Target, a DUF4222 domain-containing protein from Enterobacterales: MFDMNDYPCPRQSYKDDRGTLVTIISVEERRVVFMRDGYPYPCIRPMYNFLAKFKKIAEEEGQPSR

Starting antibody Fv: VH: QVQLQESGPGLVKPSETLSLTCTVSGGSISSSIYLWGWIRQPPGKGLEWIGSILGTDYTFYNPSLKSRVTISVDTSKNQFSLKMNSMTAADTAVYYCARIKLQELDDDDDGSQFFMDYWGQGTLVTVSS VL: QSALTQPPSVSGAPGQRVAISCTGSSASSGGSSPVHWYQQLPRTAPKLLIYGNSKRASGVPDRFSGSQSGTSASLVITGLQPEDEADYFCQSSDTSLKADVFGTGTKVTVL

Backbone model:
């Protein structure tokens, strides 16, 4: 069970409803700065807007054999 | 408000490395919602973006220069730096440092835009024997 | 090398209107990134004038305006003043080149 209401932290992964994967760079002044897979530049959004669009990806347990 | 000042040698010999520093005042270089960048202008010619840095680890370089450019940050001195290897006469230019504002796009494609909202005064670097 | 082409020069008398185009080559795919404009007075650093196609930077008079249509952007100066004599550069990000790109530059001469 993961908590989708956690505030973003650096290096965490999030995903939107279309499957776009993002990695958090920083949070400052209630803005989230992140890298989007397939996009060559950093992105920025207000926190409320980011959390409305993106959901934190649950951390996986240790991989089973095969 | 925010002010940027370039410093470094004005003369560099061919094949040597240029090293410039930009000192930021009136604002914190530790801010992670701005990028810090270098732009150059050969005398009487146009502007060329060299590269920029976000935080301490995220660097973005002009592909035409990437093999010989390094940009770094020293947060304790509120400074960022440019190193450019293998200088030639074609690299003679005024070098500017700048603060780059990162802003979301007006449309809904989740991209971003950047523009240089503060510039240093520039420093002439001449490559000559 | 710039993917953004500007006319080398434009001129006008005081009080007239001048327009500067900034045309992307086909290097920009489909929708172009927003265009920003800088004024460079003689022997000075560039200064931000317009950002996001049409928004004026703080302190910029409303006689400066910008617009974008398709792959072309335009800076318009109305009521041209002698102090507007400068070089003007457009700039945008290019996802294909993975670079920030400046235009070739336009010298505005006030007659």
């Amino acid at each position: 069970m993961f908590d989708m209401n956690d505030y973003p932290c650096p290096r965490q992964s999030y995903k939107d409803d279309r499957g776009t994967l993002v990695t958090i760079i920083s949070v400052e002044e209630r803005r989230v700065v992140f890298m989007r897979d397939g996009y060559p530049y950093p992105c920025i959004r207000p926190m409320y807007n980011f959390l409305a669009k993106f959901k934190k990806i649950a951390e996986e347990e240790g991989q089973p054999s095969r | 408000q925010v002010q940027l000042q370039e410093s470094g040698p004005g003369l560099v010999k061919p094949s040597e490395t240029l090293s410039l520093t930009c000192t930021v005042s009136g604002g914190s270089i530790s801010s992670s919602i701005y990028l810090w960048g270098w732009i150059r202008q050969p005398p009487g010619k146009g502007l060329e973006w060299i590269g920029s840095i976000l935080g301490t680890d995220y660097t973005f370089y002009n592909p035409s220069l990437k093999s010989r450019v390094t940009i770094s940050v020293d947060t304790s001195k509120n400074q960022f730096s440019l190193k450019m290897n293998s200088m030639t006469a074609a690299d003679t230019a005024v070098y500017y440092c700048a603060r780059i504002k990162l802003q979301e796009l007006d449309d809904d494609d989740d991209g971003s835009q950047f523009f240089m909202d503060y510039w240093g005064q520039g420093t002439l670097v001449t490559v000559s024997s | 090398q710039s993917a953004l082409t500007q006319p080398p020069s434009v001129s006008g008398a005081p009080g007239q209107r001048v327009a500067i185009s900034c045309t992307g080559s086909s290097a920009s795919s489909g929708g172009s990134s927003p265009v920003h404009w800088y004024q460079q007075l003689p022997r000075t650093a560039p200064k931000l004038l317009i950002y996001g196609n049409s928004k004026r930077a703080s302190g910029v008079p409303d006689r400066f305006s910008g617009s974008q249509s398709g792959t072309s952007a335009s800076l318009v100066i109305t009521g041209l003043q002698p102090e507007d004599e400068a070089d003007y550069f457009c700039q945008s990000s290019d996802t294909s080149l993975k670079a920030d790109v400046f235009g070739t530059g336009t010298k505005v001469t006030v007659l």

The binder's heavy chain (HC) and light chain (LC) are each numbered sequentially, and residues without a chain label belong to the target. All structures are predictions, and every statement about binding is inferred from them without measurement.

The site combines strand residues I25, V33, M35 and I44 with a loop running from Y39 to P42. HC CDR-H2 and CDR-H3 cover this largely nonpolar surface, while LC CDR-L3 meets P40 and Y41. On the flanks, HC CDR-H1 hydrogen-bonds to S26 and E28, and HC D110 faces the basic R36, R45 and K53. The starting Fv is the first baseline.

## Design 1

LC D100->Q, in CDR-L3, leaves predicted binding about the same. Aspartate and glutamine both only graze Y41, so the lost charge seems to matter little. HC D108 gains a salt bridge to R45, with no evident benefit.

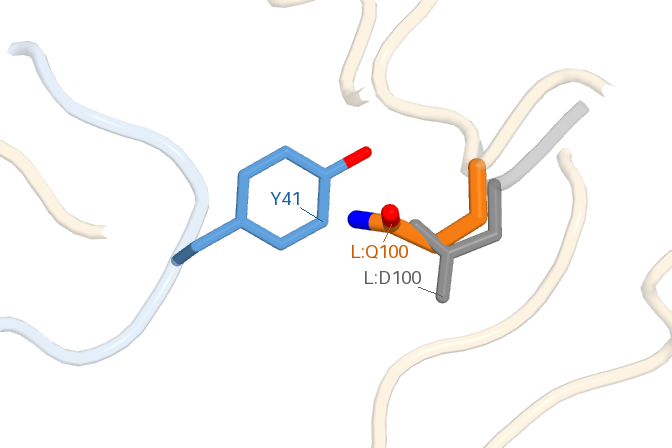
LC D100->Q beside Y41, with the old side chain gray, the new one orange and target residues blue. Throughout, dashed lines are the polar contacts of just the one model drawn; the text goes by what most predictions agree on, which may be fewer bonds.

## Design 2

HC L102->E, in CDR-H3, makes the Fv far less likely to bind, by the model. The leucine rests on P42 and I44, whereas the glutamate design yields no reliable complex to inspect. A plausible cause is the cost of burying a carboxylate against nonpolar side chains.

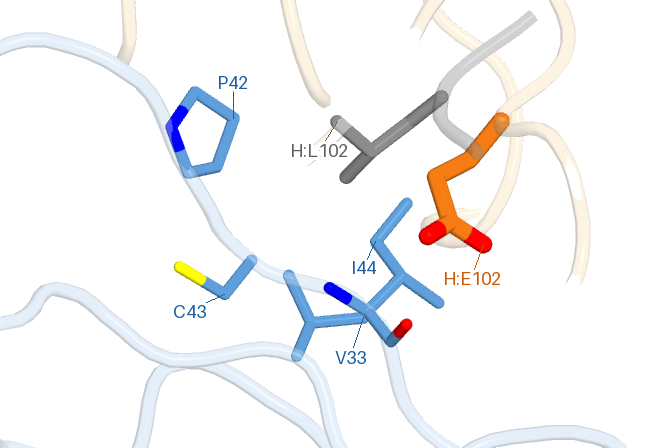
HC L102->E with V33, P42, C43 and I44.

## Design 3

HC F60->V, in CDR-H2, is predicted to impair binding. Phenylalanine lies against M35 and P42, but the smaller valine touches only Y41, and HC S112 loses its hydrogen bonds to the target loop. New contacts elsewhere do not compensate, suggesting that this position needs a large ring's reach.

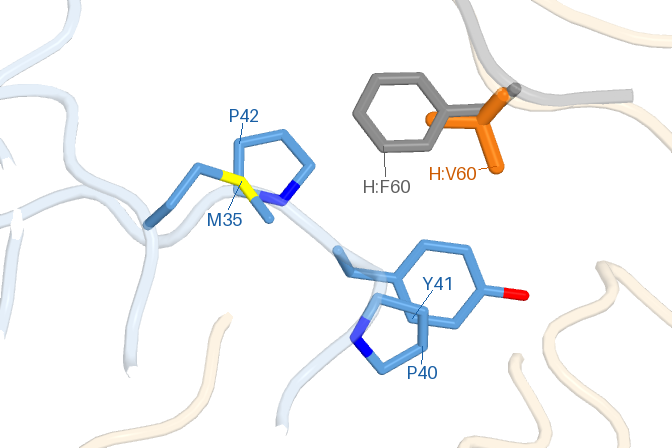
HC F60->V with M35, P40, Y41 and P42.

## Design 4

With LC S93->Y, in CDR-L3, the prediction hardly moves. Tyrosine trades the serine's contact with Y41 for packing against Y39 and P40, while LC D94 loses its backbone hydrogen bond to Y41. The added bulk appears to redistribute contacts without a net gain.

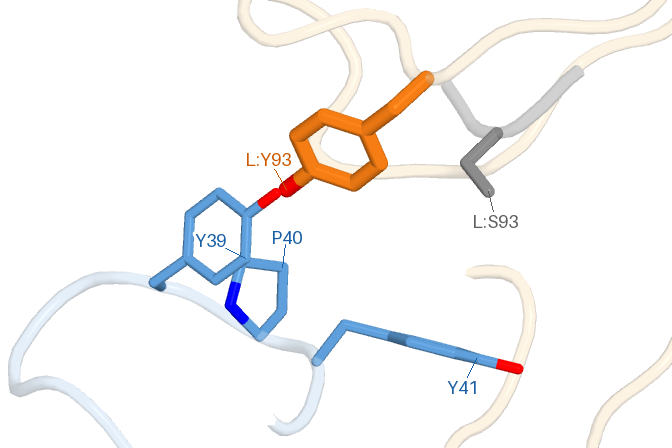
LC S93->Y with Y39, P40 and Y41.

## Design 5

LC D94->V, the next position in CDR-L3, is also neutral in the model. Both residues hydrogen-bond to Y41 through the main chain, which probably explains why a nonpolar side chain can stand in for an acidic one.

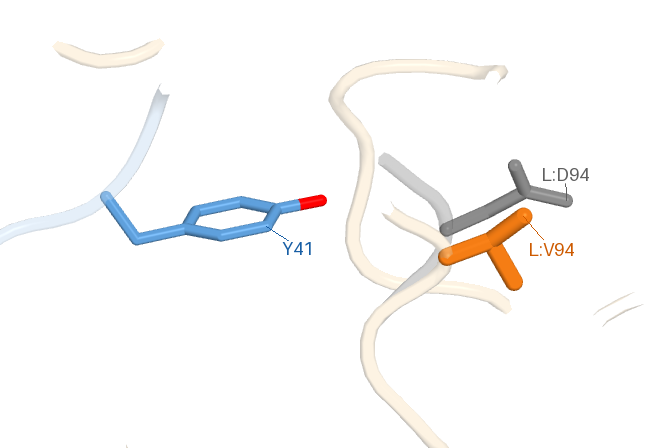
LC D94->V beside Y41.

## Design 6

HC D110->E, in CDR-H3, has little effect on predicted binding. Aspartate contacts R36 and forms salt bridges with R45 and K53, but sits near the like-charged D16. The longer glutamate leaves all of these and pairs with R18. Relief from repulsion may offset the lost contacts.

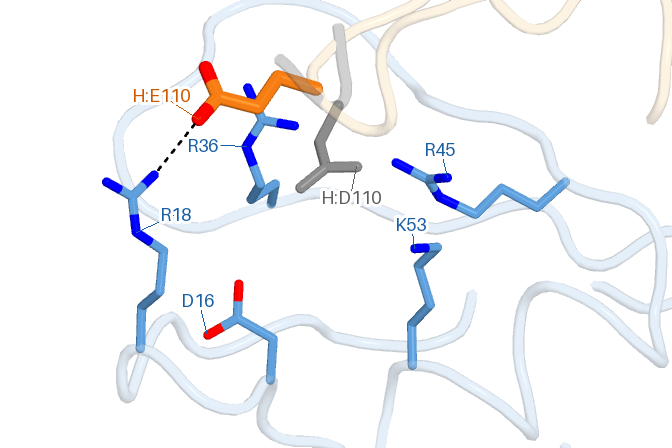
HC D110->E among D16, R18, R36, R45 and K53.

## Design 7

HC L102->F is about as likely to bind as the baseline, by the model. The ring keeps the leucine's contacts with P42 and I44 and adds C43. This patch seems to accept a larger hydrophobic group without rewarding it.

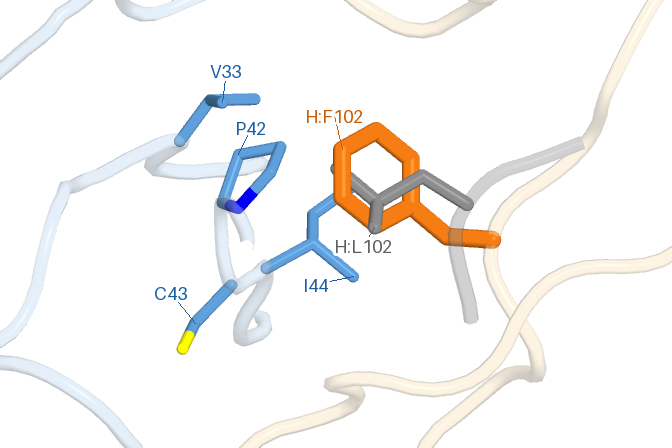
HC L102->F with V33, P42, C43 and I44.

## Design 8

Predicted binding holds steady with HC F60->W. Tryptophan preserves the packing against M35 and P42 and adds a hydrogen bond to the P40 backbone. Together with the valine result, this suggests that covering M35 and P42 matters more than the extra bond.

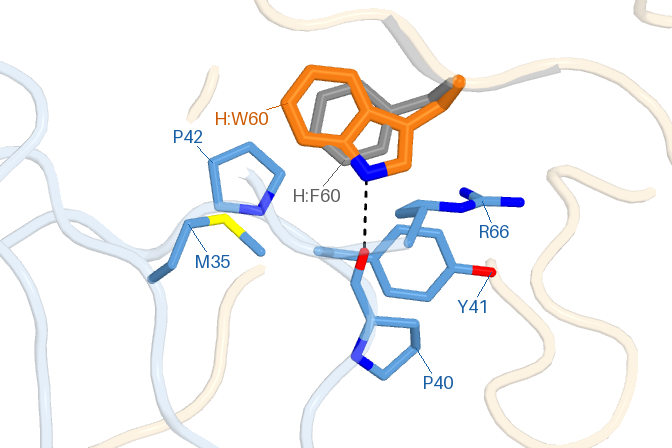
HC F60->W with M35, P40, Y41, P42 and R66.

## Design 9

HC S31->R, in CDR-H1, brings no clear change in predicted binding. The serine's hydrogen bond to E28 gives way to salt bridges with E28 and E29. The charges are complementary, but ion pairs at an interface edge compete with water, which may limit their value.

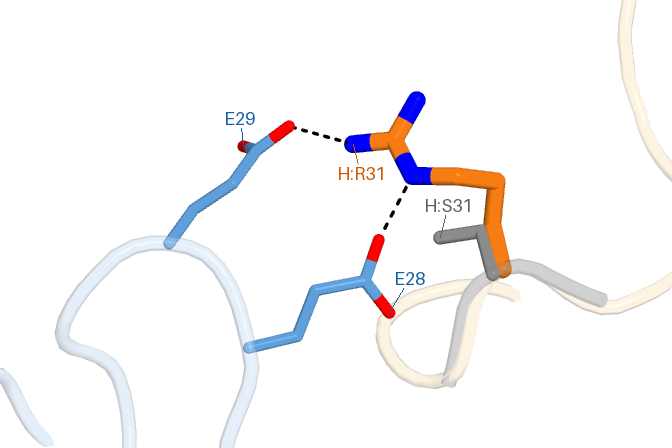
HC S31->R facing E28 and E29.

## Design 10

HC F114->L, in CDR-H3, is predicted to improve binding and becomes the baseline. Phenylalanine touches Y41 and P42, while leucine keeps only Y41. Nearby, HC S112 exchanges its hydrogen bonds with Y39 and P42 for one to the I44 backbone. The smaller side chain may let CDR-H3 settle more comfortably, but the contacts alone do not explain the gain.

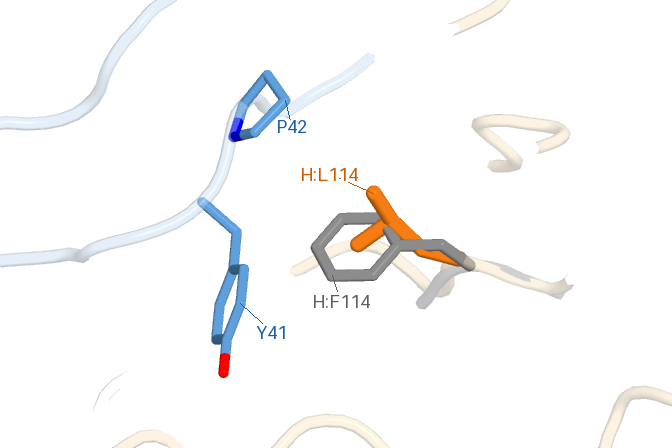
HC F114->L with Y41 and P42.

## Design 11

HC D109->S, in CDR-H3, matches the new baseline in the model. The aspartate's backbone hydrogen bond to R45 fades to a marginal contact with serine. HC D108 gains a salt bridge to K53, so a neighboring acid may make up the difference.

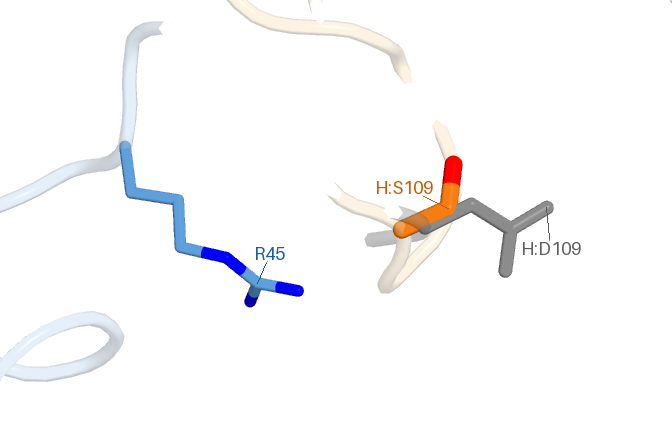
HC D109->S beside R45.

## Design 12

HC L102->A is predicted to impair binding severely. In this baseline the leucine spans V33, P42 and I44, but alanine reaches only I44, and HC I33 and HC E104 lose their contacts with that residue. Alanine adds no charge, so the result points to a need for nonpolar bulk here.

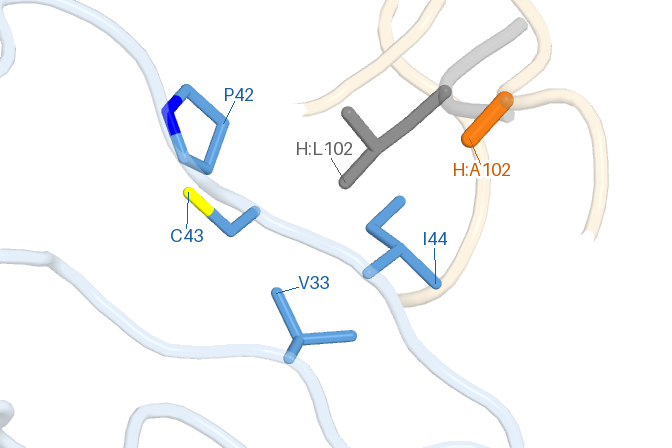
HC L102->A with V33, P42, C43 and I44.

## Design 13

After HC S112->R, in CDR-H3, the Fv is less likely to bind, by the model. Serine hydrogen-bonds to the I44 backbone, whereas arginine lies against Y41 without that bond. HC D109 also loses its bond to R45, and HC Y58 leaves M35. The long, charged side chain probably fits poorly where serine sits close to the target's main chain.

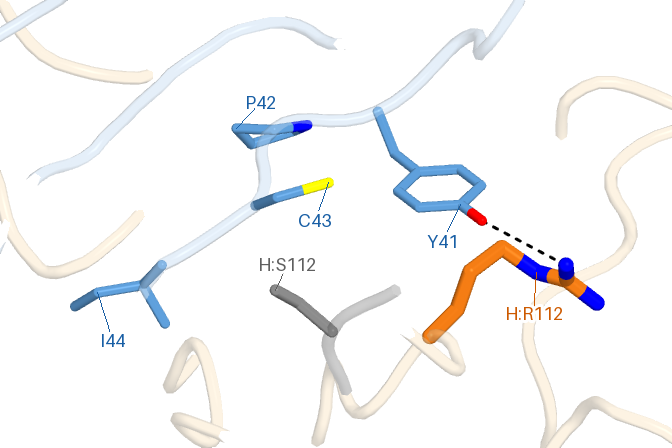
HC S112->R with Y41, P42, C43 and I44.

## Design 14

HC L102->I leaves the prediction essentially unchanged. Isoleucine exchanges V33 for C43 while retaining P42 and I44. Across the replacements at this position, sufficient hydrophobic volume appears more important than exact shape.

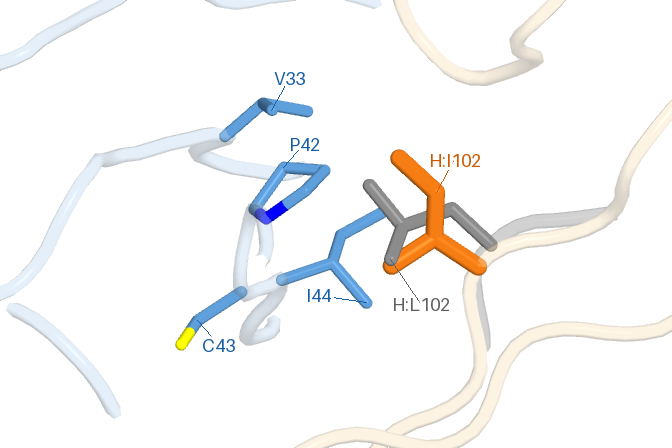
HC L102->I with V33, P42, C43 and I44.

## Design 15

HC I33->L, in CDR-H1, makes binding more likely, by the model, and joins HC F114->L in the baseline. The side chain moves from I44 to lie along E28, E29 and R31. HC S32 loses a hydrogen bond to E28, but HC G111 gains a main-chain bond with I44 and HC D110 reaches F54. Since the residues are isomers, the benefit probably comes from shape and the accompanying loop adjustments.

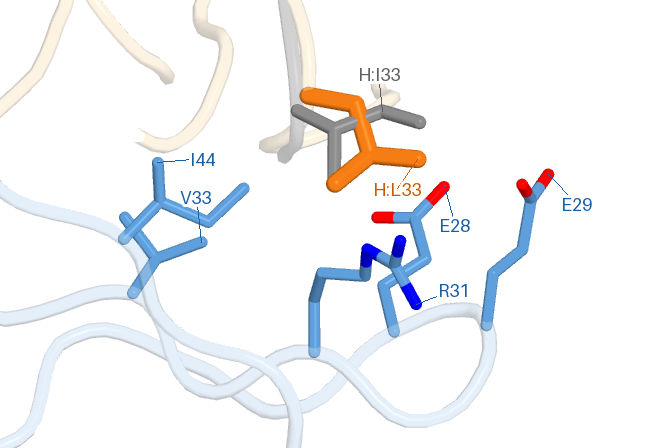
HC I33->L with E28, E29, R31, V33 and I44.

## Design 16

For HC E104->Y, in CDR-H3, predicted binding stays level. Glutamate forms a salt bridge with R31 and touches I44 and P46. Tyrosine gives up R31, lies along I44, R45 and P46, and hydrogen-bonds to N49. The new contacts appear to balance the lost ion pair.

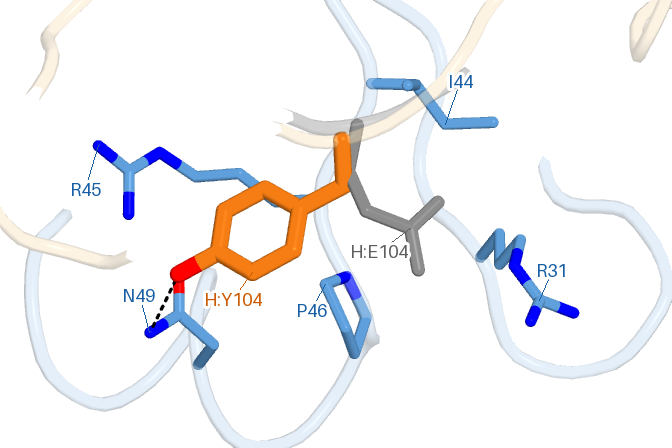
HC E104->Y with R31, I44, R45, P46 and N49.

## Design 17

HC G111->V, in CDR-H3, neither improves nor impairs predicted binding appreciably. The glycine's main-chain bond with I44 disappears, and valine only brushes Y39. HC L105 now makes a main-chain bond with I44 and touches C43, suggesting that the loop rearranges to compensate.

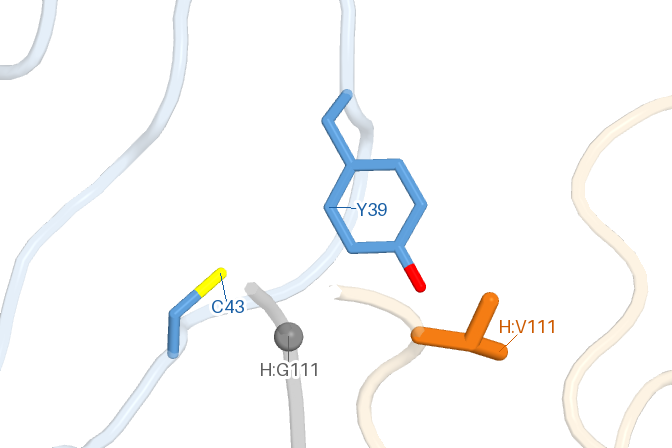
HC G111->V with Y39 and C43.

## The final design and the target's preferences

The best design is design 15, carrying HC I33->L/F114->L. It has a confidently modelled interface and is predicted to bind better than the starting Fv.

Final sequence: VH: QVQLQESGPGLVKPSETLSLTCTVSGGSISSSLYLWGWIRQPPGKGLEWIGSILGTDYTFYNPSLKSRVTISVDTSKNQFSLKMNSMTAADTAVYYCARIKLQELDDDDDGSQLFMDYWGQGTLVTVSS VL: QSALTQPPSVSGAPGQRVAISCTGSSASSGGSSPVHWYQQLPRTAPKLLIYGNSKRASGVPDRFSGSQSGTSASLVITGLQPEDEADYFCQSSDTSLKADVFGTGTKVTVL

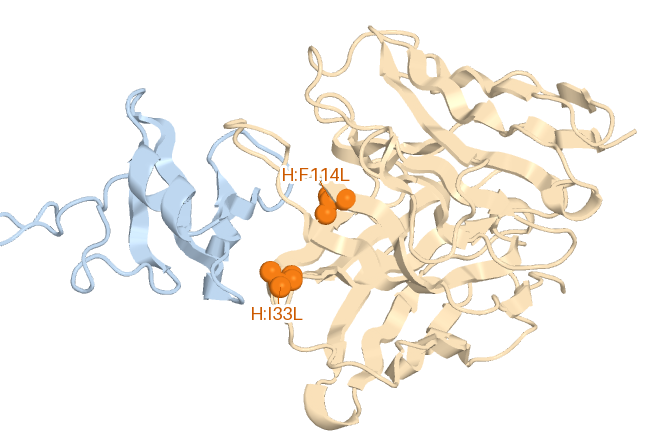
The final complex, with the target pale blue, the binder pale orange and the side chains that differ from the start as orange spheres.

The predictions favor a well-filled hydrophobic center. HC position 102 needs a substantial nonpolar side chain over P42 and I44, with leucine, isoleucine and phenylalanine all serving. HC position 60 favors a large aromatic, phenylalanine or tryptophan, across M35 and P42. Around this center, the model prefers leucine to isoleucine at HC 33, leucine to phenylalanine at HC 114, and a small polar serine at HC 112, next to the target's backbone.

The periphery is more permissive. HC D110 faces the basic patch and LC CDR-L3 holds P40 and Y41, but the replacements tried there bring no predicted gain, nor do extra salt bridges from HC 31. The changes to avoid, by the model, are glutamate or alanine at HC 102 above all, followed by a small side chain such as valine at HC 60 and a bulky, charged arginine at HC 112.